Shaping a minibinder for the UPF0303 protein BK127_23995

The site on the UPF0303 protein BK127_23995, from the Terrabacteria group, posed a problem of mixed chemistry. A tryptophan and several small nonpolar side chains lay among charged residues and amides, so a binder had to cover greasy surface while compensating polar groups for the water they lost.

The target sequence was: MEDCTALLEQLLQEEQELQFKTFTNQMAFEIGCRIVAKAASEHKSILVDITKNGQSIFHCAMEGKTLNNAQWVKRKSNVVNQFGRSSYYMSVLLKSKQITMREWGFVDPNEYAAVGGSFPIIIEGVGVVGSVTVSGLPQEQDHQLVTSVLKEFVNTAK

The starting minibinder, 63 residues long, was: MSKELIEEVKEKLKENGYDIVNLIDPDNEDNKEEIIILLEQLALEMDEETKEKIYKLIKMMKQ

Backbone model:
Amino acid sequence: MEDCTALLEQLLQEEQELQFKTFTNQMAFEIGCRIVAKAASEHKSILVDITKNGQSIFHCAMEGKTLNNAQWVKRKSNVVNQFGRSSYYMSVLLKSKQITMREWGFVDPNEYAAVGGSFPIIIEGVGVVGSVTVSGLPQEQDHQLVTSVLKEFVNTAK
Amino acid sequence: MSKELIEEVKEKLKENGYDIVNLIDPDNEDNKEEIIILLEQLALEMDEETKEKIYKLIKMMKQ
């Protein structure tokens, strides 16, 4: 069993820190545009989707992204919706315990991808209401692209 | 990339109830790491012969 305790603690801390008082469709547009702009500035191509209450409220496929990336996004987002944790947290947790999504969640594994890149939209006092999801980079980079942008919005909203 | 190994792995995954084999395209550089991570997870549920084939495929994808 691989010891990932420090990384798991860090990922949970991110979820505690990156919470919103409100999350509007306009905020999703601004966050999504910022994610695309950051990826473009680093010469990276990604697919980003922001879903709130089951509705996709931002979706952008940069050049080269396909329906295949959209399938990855959906499955990563399903992890967030089902388990209330980032898909990177679940990837690390499952690897550390050497168990599968089927064993952990008693779910149909065909509907999930415990692979980094999806982060919960968390409303203080309410809980998870959606997800911000990226596909197209190595899993840690997909995750960090999302969280770095969310951090900018949480900090400037003060 | 060995098409025979890829198809053997896909067939074994289908036999074990995984319909996501259409996402496993080793020539897709865009999703390469996502595919590797998924294959590592799925290998945990496979018999030793299939697990060895999956790890061989992963090794080839990392080259």

All structures and binding changes here came from computational modeling, and none was measured. A script made each variant from the best design so far, called the template. Mutations were always in the binder, and every residue named below with a number above 63 belongs to the target.

Under Leu23 to Pro and Gln41 to Lys, predicted affinity fell sharply. Leu23, in the binder's loop, had rested against the target's Gln71, Trp72 and Arg75, while Gln41, in helix 2, had hydrogen-bonded to the Ala114 backbone. The variant could not be placed reliably. Proline may have distorted the loop, but the lysine could also have been responsible.

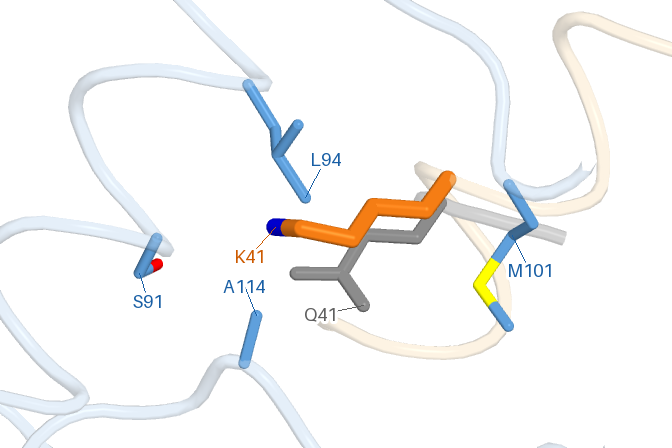
Gln41 to Lys near target Ser91, Leu94 and Ala114, with the old side chain gray, the new one orange and target residues blue. Here and below, any dashes link polar atoms that lie close in one sampled model; the text counts only contacts that most of the models share.

Swapping Ile20 to Gln, Glu33 to Gln and Glu34 to Leu gave a much weaker predicted binder, with no dependable pose. In the template, Glu34 of helix 2 had formed a salt bridge with target Lys76 and a hydrogen bond with Ser135. Leucine could supply neither, a plausible cost, though three positions changed together.

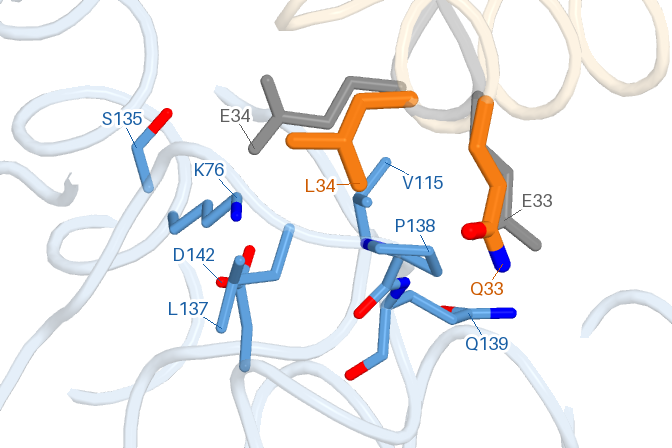
Glu34 to Leu and Glu33 to Gln, laid onto the template's pose near target Lys76, Ser135 and Gln139.

The variant combining Asp19 to Tyr, Ile20 to Ser and Glu33 to Ile seemed, in the model, to bind far less strongly than the template. The two loop residues had touched target Asn110, and Glu33 had hydrogen-bonded to the Gln139 backbone. Isoleucine's side chain cannot make that bond, but without a trustworthy pose the cause stayed open.

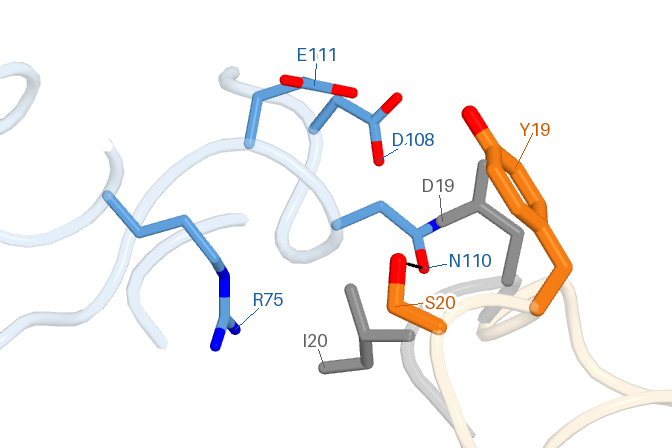
Ile20 to Ser and Asp19 to Tyr beside target Arg75, Asp108 and Asn110.

Predicted binding under Tyr18 to Trp and Asp19 to Tyr was impaired. Trp18 lay against target Arg102 and Pro109 but lacked tyrosine's hydrogen bond to the arginine. Tyr19 kept only the backbone bond to Asn110, and binder Leu23 lost touch with Arg75. The larger rings may have shifted the loop.

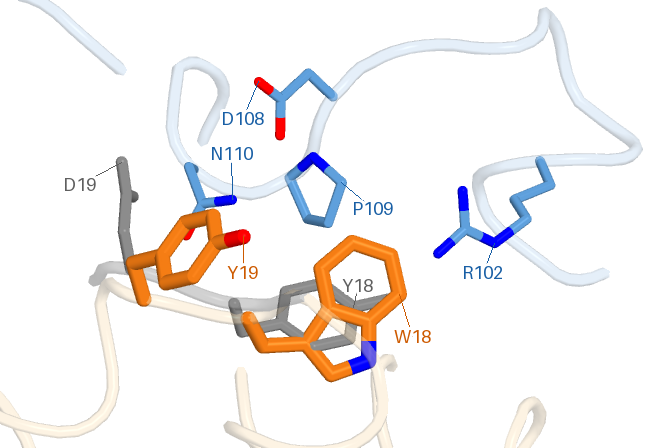
Tyr18 to Trp and Asp19 to Tyr with target Arg102, Pro109 and Asn110.

The modeled complex suggested that Tyr18 to Phe with Asn31 to His left binding about unchanged, so the template stayed. Removing the hydroxyl cost the hydrogen bond to target Arg102, whereas His31, in the loop, kept the bond to Asn68 and added one to Asn69. Gains and losses may have canceled.

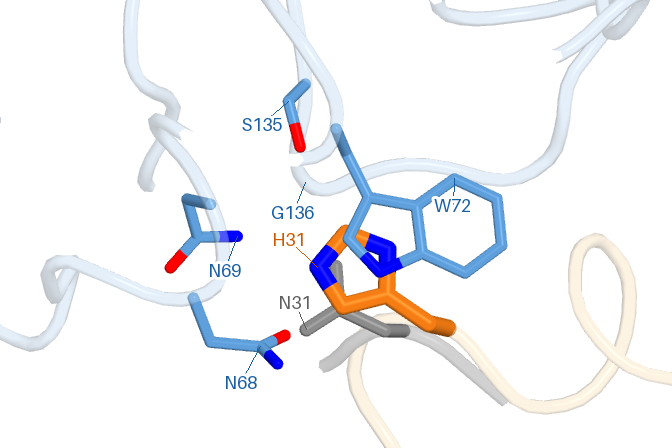
Asn31 to His among target Asn68, Asn69 and Trp72.

Judged against the template, the variant with Leu23 to Phe and Gln41 to Tyr had a looser predicted hold. Phe23 still reached target Arg75 but no longer Gln71 or Trp72. Tyr41 traded the Ala114 backbone bond for bonds to Ser91 and contact with Leu94 and Ala114, which apparently did not repay the losses.

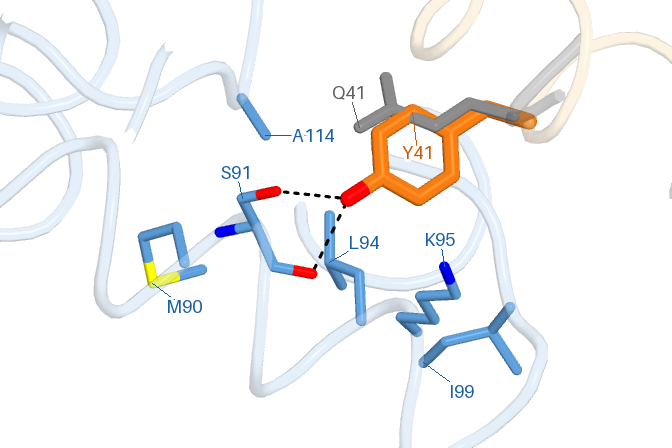
Gln41 to Tyr near target Ser91, Leu94 and Ala114.

Under Asn31 to Phe, Glu33 to Asn and Gln41 to Trp, computed affinity dropped steeply. The original side chains had all made hydrogen bonds, to target Asn68 and the backbones of Gln139 and Ala114. No reliable arrangement emerged, so crowding by the new rings was only a possibility.

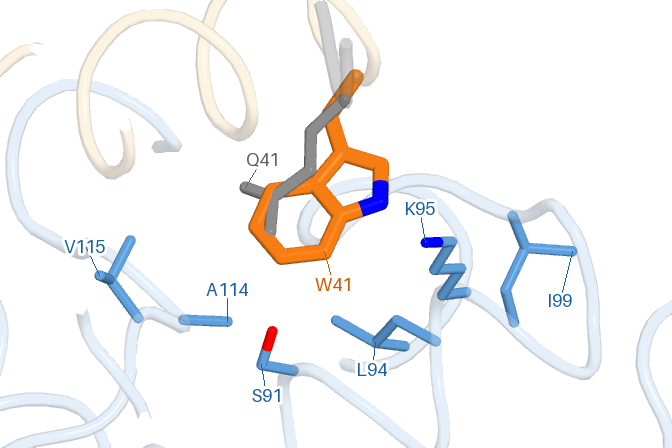
Gln41 to Trp beside target Leu94, Lys95 and Ala114.

With Tyr18 to Phe and Glu45 to Trp swapped in, the design ended up a far weaker predicted binder. Both old residues had engaged target Arg102, Tyr18 by a hydrogen bond and Glu45, in helix 2, by a salt bridge. Removing both partners may have mattered, although the new pose was too uncertain to tell.

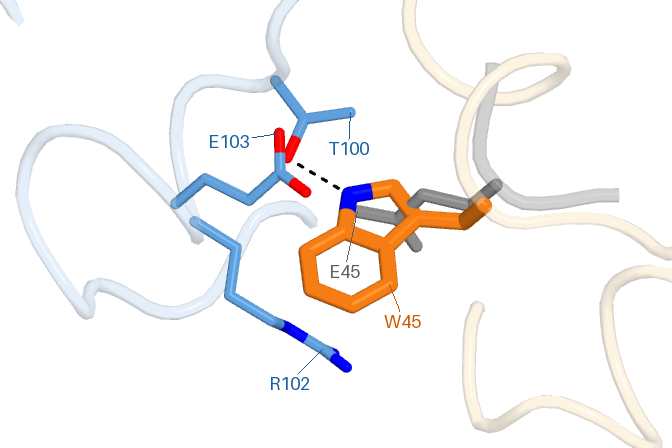
Glu45 to Trp with target Thr100, Arg102 and Glu103.

The variant with Ile20 to Gly and Glu33 to Asp appeared in the model to bind more strongly, and it became the template. Asp33 preserved the contact with target Pro138 and the bond to the Gln139 backbone. Gly20 only grazed Asn110, and binder Asn31 lost its bond to Asn68, so the contacts did not explain the gain. Glycine may have eased the loop's geometry, or the shorter acid may have had less freedom to lose.

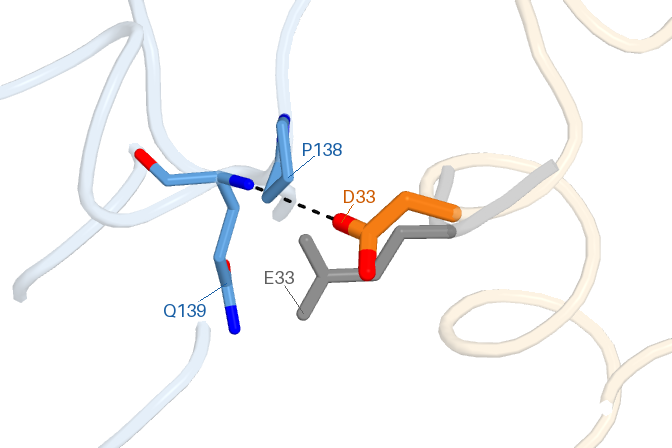
Glu33 to Asp beside target Pro138 and Gln139.

Predicted binding under Ile35 to Leu, Gln41 to Glu and Glu45 to Asp was preserved, and the template was kept. Position 35 only brushed target Trp72 either way. Glu41 bonded to the backbone of Met101 instead of Ala114, while Asp45 lost the Arg102 salt bridge and sat near the like-charged Glu103. A new bond from binder Gly20's backbone to Arg75 perhaps compensated.

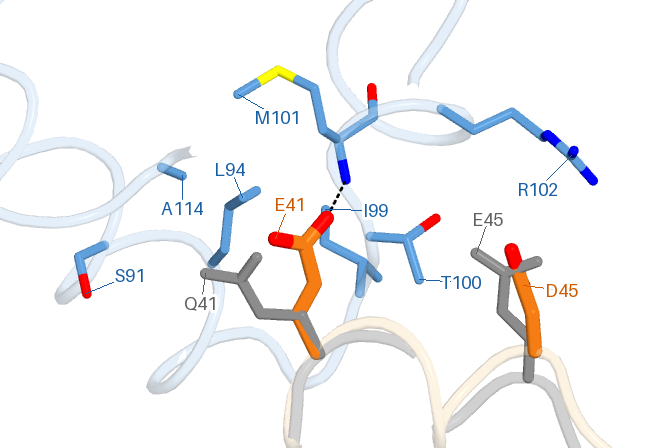
Gln41 to Glu and Glu45 to Asp near target Thr100, Met101 and Arg102.

The modeled complex suggested that Ile37 to Glu with Gln41 to Leu loosened binding. Glu37, in helix 2, gained a salt bridge to target Lys95 and a hydrogen bond to Gln139. However, binder Asp33 lost its bond to the Gln139 backbone, and Leu41 lacked the one to Ala114. Exposed salt bridges often yield little because water competes for both charges, which may have applied here.

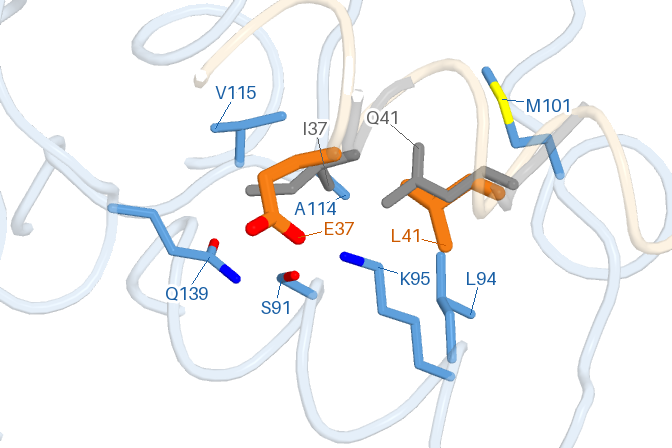
Ile37 to Glu and Gln41 to Leu with target Lys95, Ala114 and Gln139.

Compared with the template's, the predicted hold of the Asp19 to Asn, Asp30 to Tyr and Asn31 to Thr variant was looser. Positions 19 and 31 kept their contacts, but the loop's salt bridge from Asp30 to target Lys65 gave way to simple packing. The lost charge was a likely contributor.

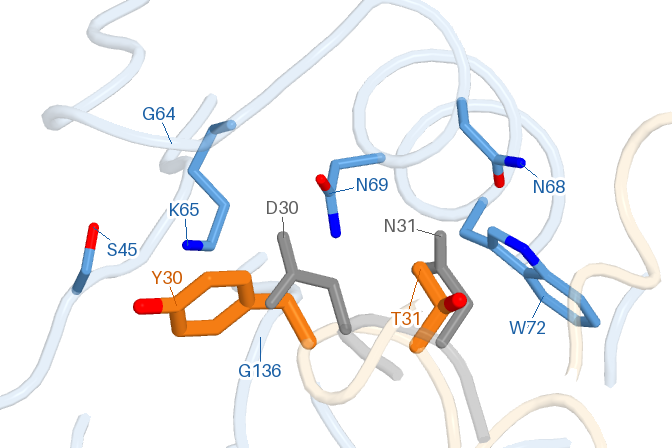
Asp30 to Tyr and Asn31 to Thr near target Lys65, Asn69 and Trp72.

Under Tyr18 to Phe and Asp19 to Thr, predicted affinity went down. Phe18 stayed on target Pro109 but exchanged contact with Arg102 for Asn110, and Thr19 added a hydrogen bond to Asn110. These small shifts offered no clear explanation.

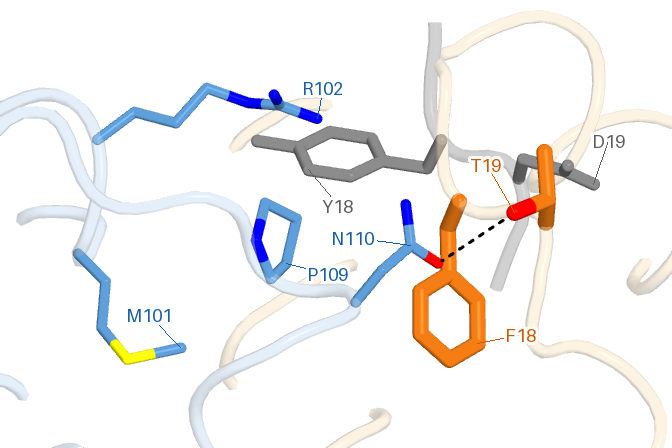
Tyr18 to Phe and Asp19 to Thr beside target Arg102, Pro109 and Asn110.

Swapping Asp19 to Thr, Asn28 to Ala and Asn31 to Gln produced a stronger predicted binder, which became the template. Thr19 kept the backbone bond to target Asn110, and Ala28 gave up a marginal contact with Asn68. Gln31 still lay against Trp72, but now also hydrogen-bonded to it and touched Asn69. Its longer reach plausibly helped, though it was not tested alone.

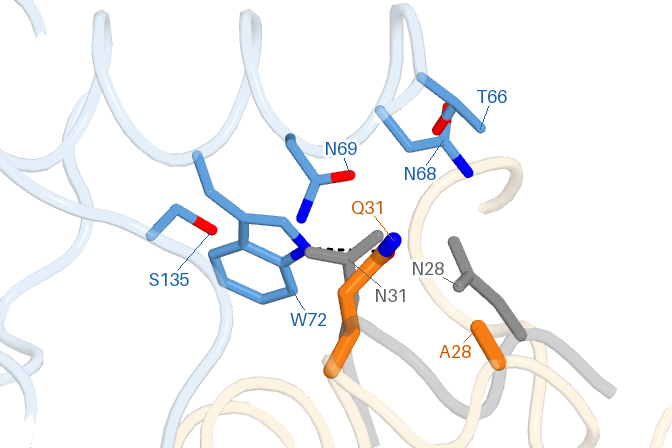
Asn31 to Gln and Asn28 to Ala among target Asn68, Asn69 and Trp72.

The Glu34 to Ile and Leu44 to His variant seemed, by computation, to bind far less strongly. Ile34 still touched target Trp72 and Val115 but lost the polar links to Lys76 and Ser135. Leu44, in helix 2, had covered Gln98, Ile99 and Thr100, whereas histidine scarcely reached Thr100. Binder Leu23 also lost contacts, suggesting a wider disturbance.

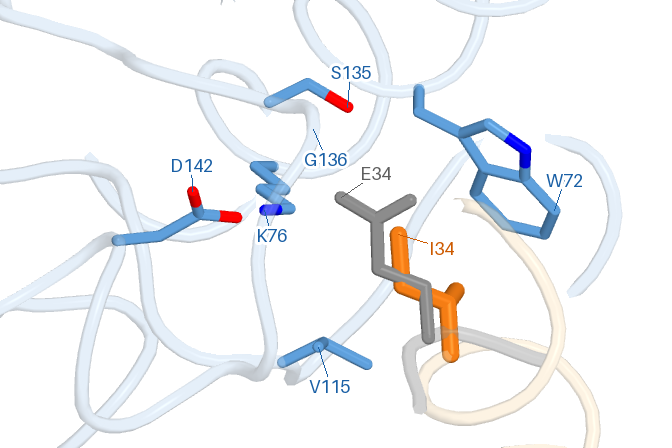
Glu34 to Ile with target Trp72, Lys76, Val115 and Ser135.

Predicted binding under Glu34 to Ile and Glu45 to Tyr was severely impaired, and the model found no convincing pose. The mutations removed the acids that had paired with target Lys76 and Arg102, which may have left helix 2 poorly anchored.

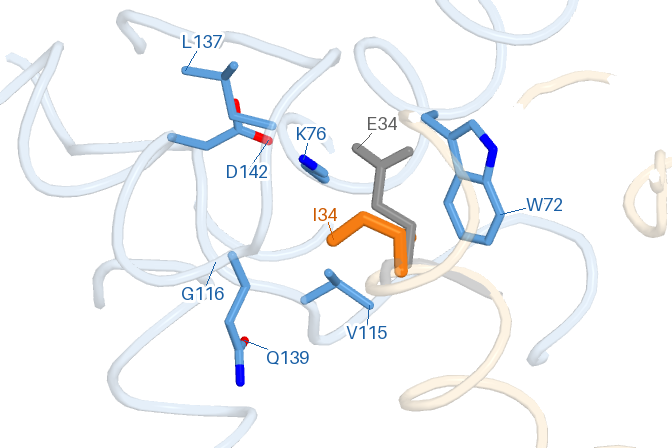
Glu34 to Ile, laid onto the template's pose near target Trp72, Lys76 and Val115.

The modeled complex suggested that Tyr18 to Phe with Asn22 to Asp tightened binding, and both mutations were carried forward. Phe18 left target Pro109 and only skimmed Arg75 and Asn110. Asp22, in the loop, kept its backbone bond to Asn68 but lost the side-chain one. These sparser contacts did not account for the gain. Since earlier Phe18 variants had not improved, Asp22 or the altered loop may have made the difference.

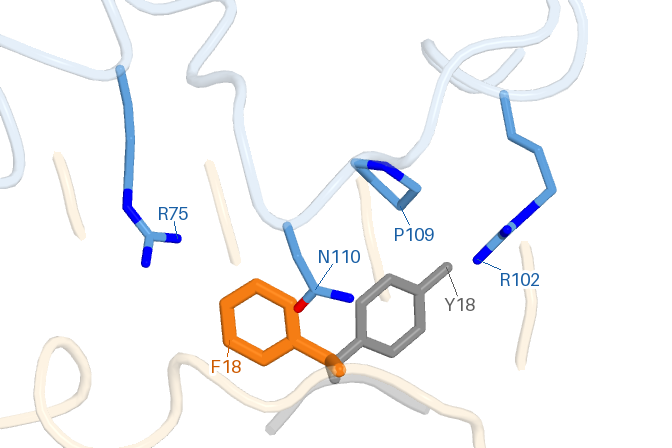
Tyr18 to Phe near target Arg75, Arg102, Pro109 and Asn110.

Judged against this template, the variant with Glu34 to Asp and Glu40 to Lys had a looser predicted hold. Asp34 retained the salt bridge to target Lys76 but no longer bonded to Ser135, suggesting that length mattered as well as charge. Lys40, in helix 2, lost a faint contact with Lys95 and may have been repelled by it.

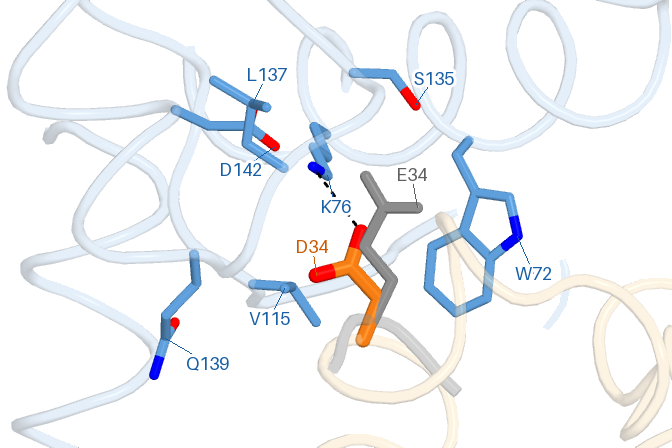
Glu34 to Asp beside target Trp72, Lys76 and Ser135.

The best design overall carried Tyr18 to Phe, Asp19 to Thr, Ile20 to Gly, Asn22 to Asp, Asn28 to Ala, Asn31 to Gln and Glu33 to Asp. It was predicted to bind far better than the starting design, with a confidently modeled interface.

Its sequence was: MSKELIEEVKEKLKENGFTGVDLIDPDAEDQKDEIIILLEQLALEMDEETKEKIYKLIKMMKQ

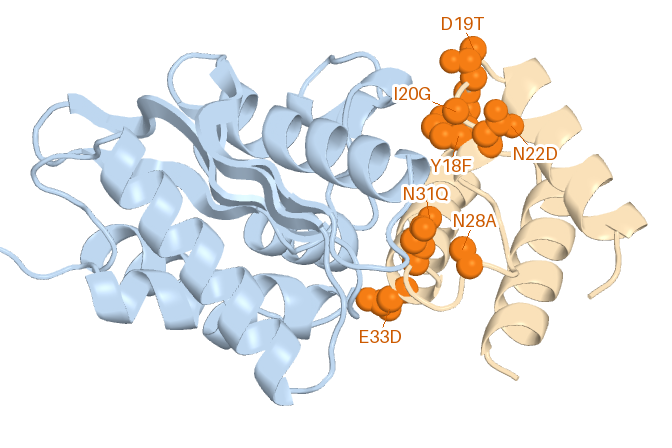
The whole final complex, with the target pale blue, the binder pale orange and side chains that differ from the start as orange spheres.

Taken together, the predictions favored aliphatic packing surrounded by well-fitted polar groups, although mutations always came in groups and each position's role remained an inference. Binder Leu23, Ile35 and Leu38 covered target Trp72, Ile37 met Val115, and Leu44 lay across Gln98 to Thr100. The most consistent polar preference was glutamate at binder position 34, long enough to reach both Lys76 and Ser135, as every variant replacing it fared worse.

The predictions also favored an acid at binder position 30 for Lys65, glutamine at 31 for Asn69 and Trp72, and aspartate at 33 for the Gln139 backbone. Position 41 accepted glutamine or glutamate, each bonding to target backbone, and position 45 accepted either acid. The preferred loop had glycine at 20, phenylalanine at 18 together with aspartate at 22, and backbone bonds to Asn110 and Asn68. Changes to avoid, on these predictions, were aromatic rings at 19, 30, 41 or 45, lysine or leucine at 41, proline or phenylalanine at 23, and nonpolar replacements for the acids at 33 and 34.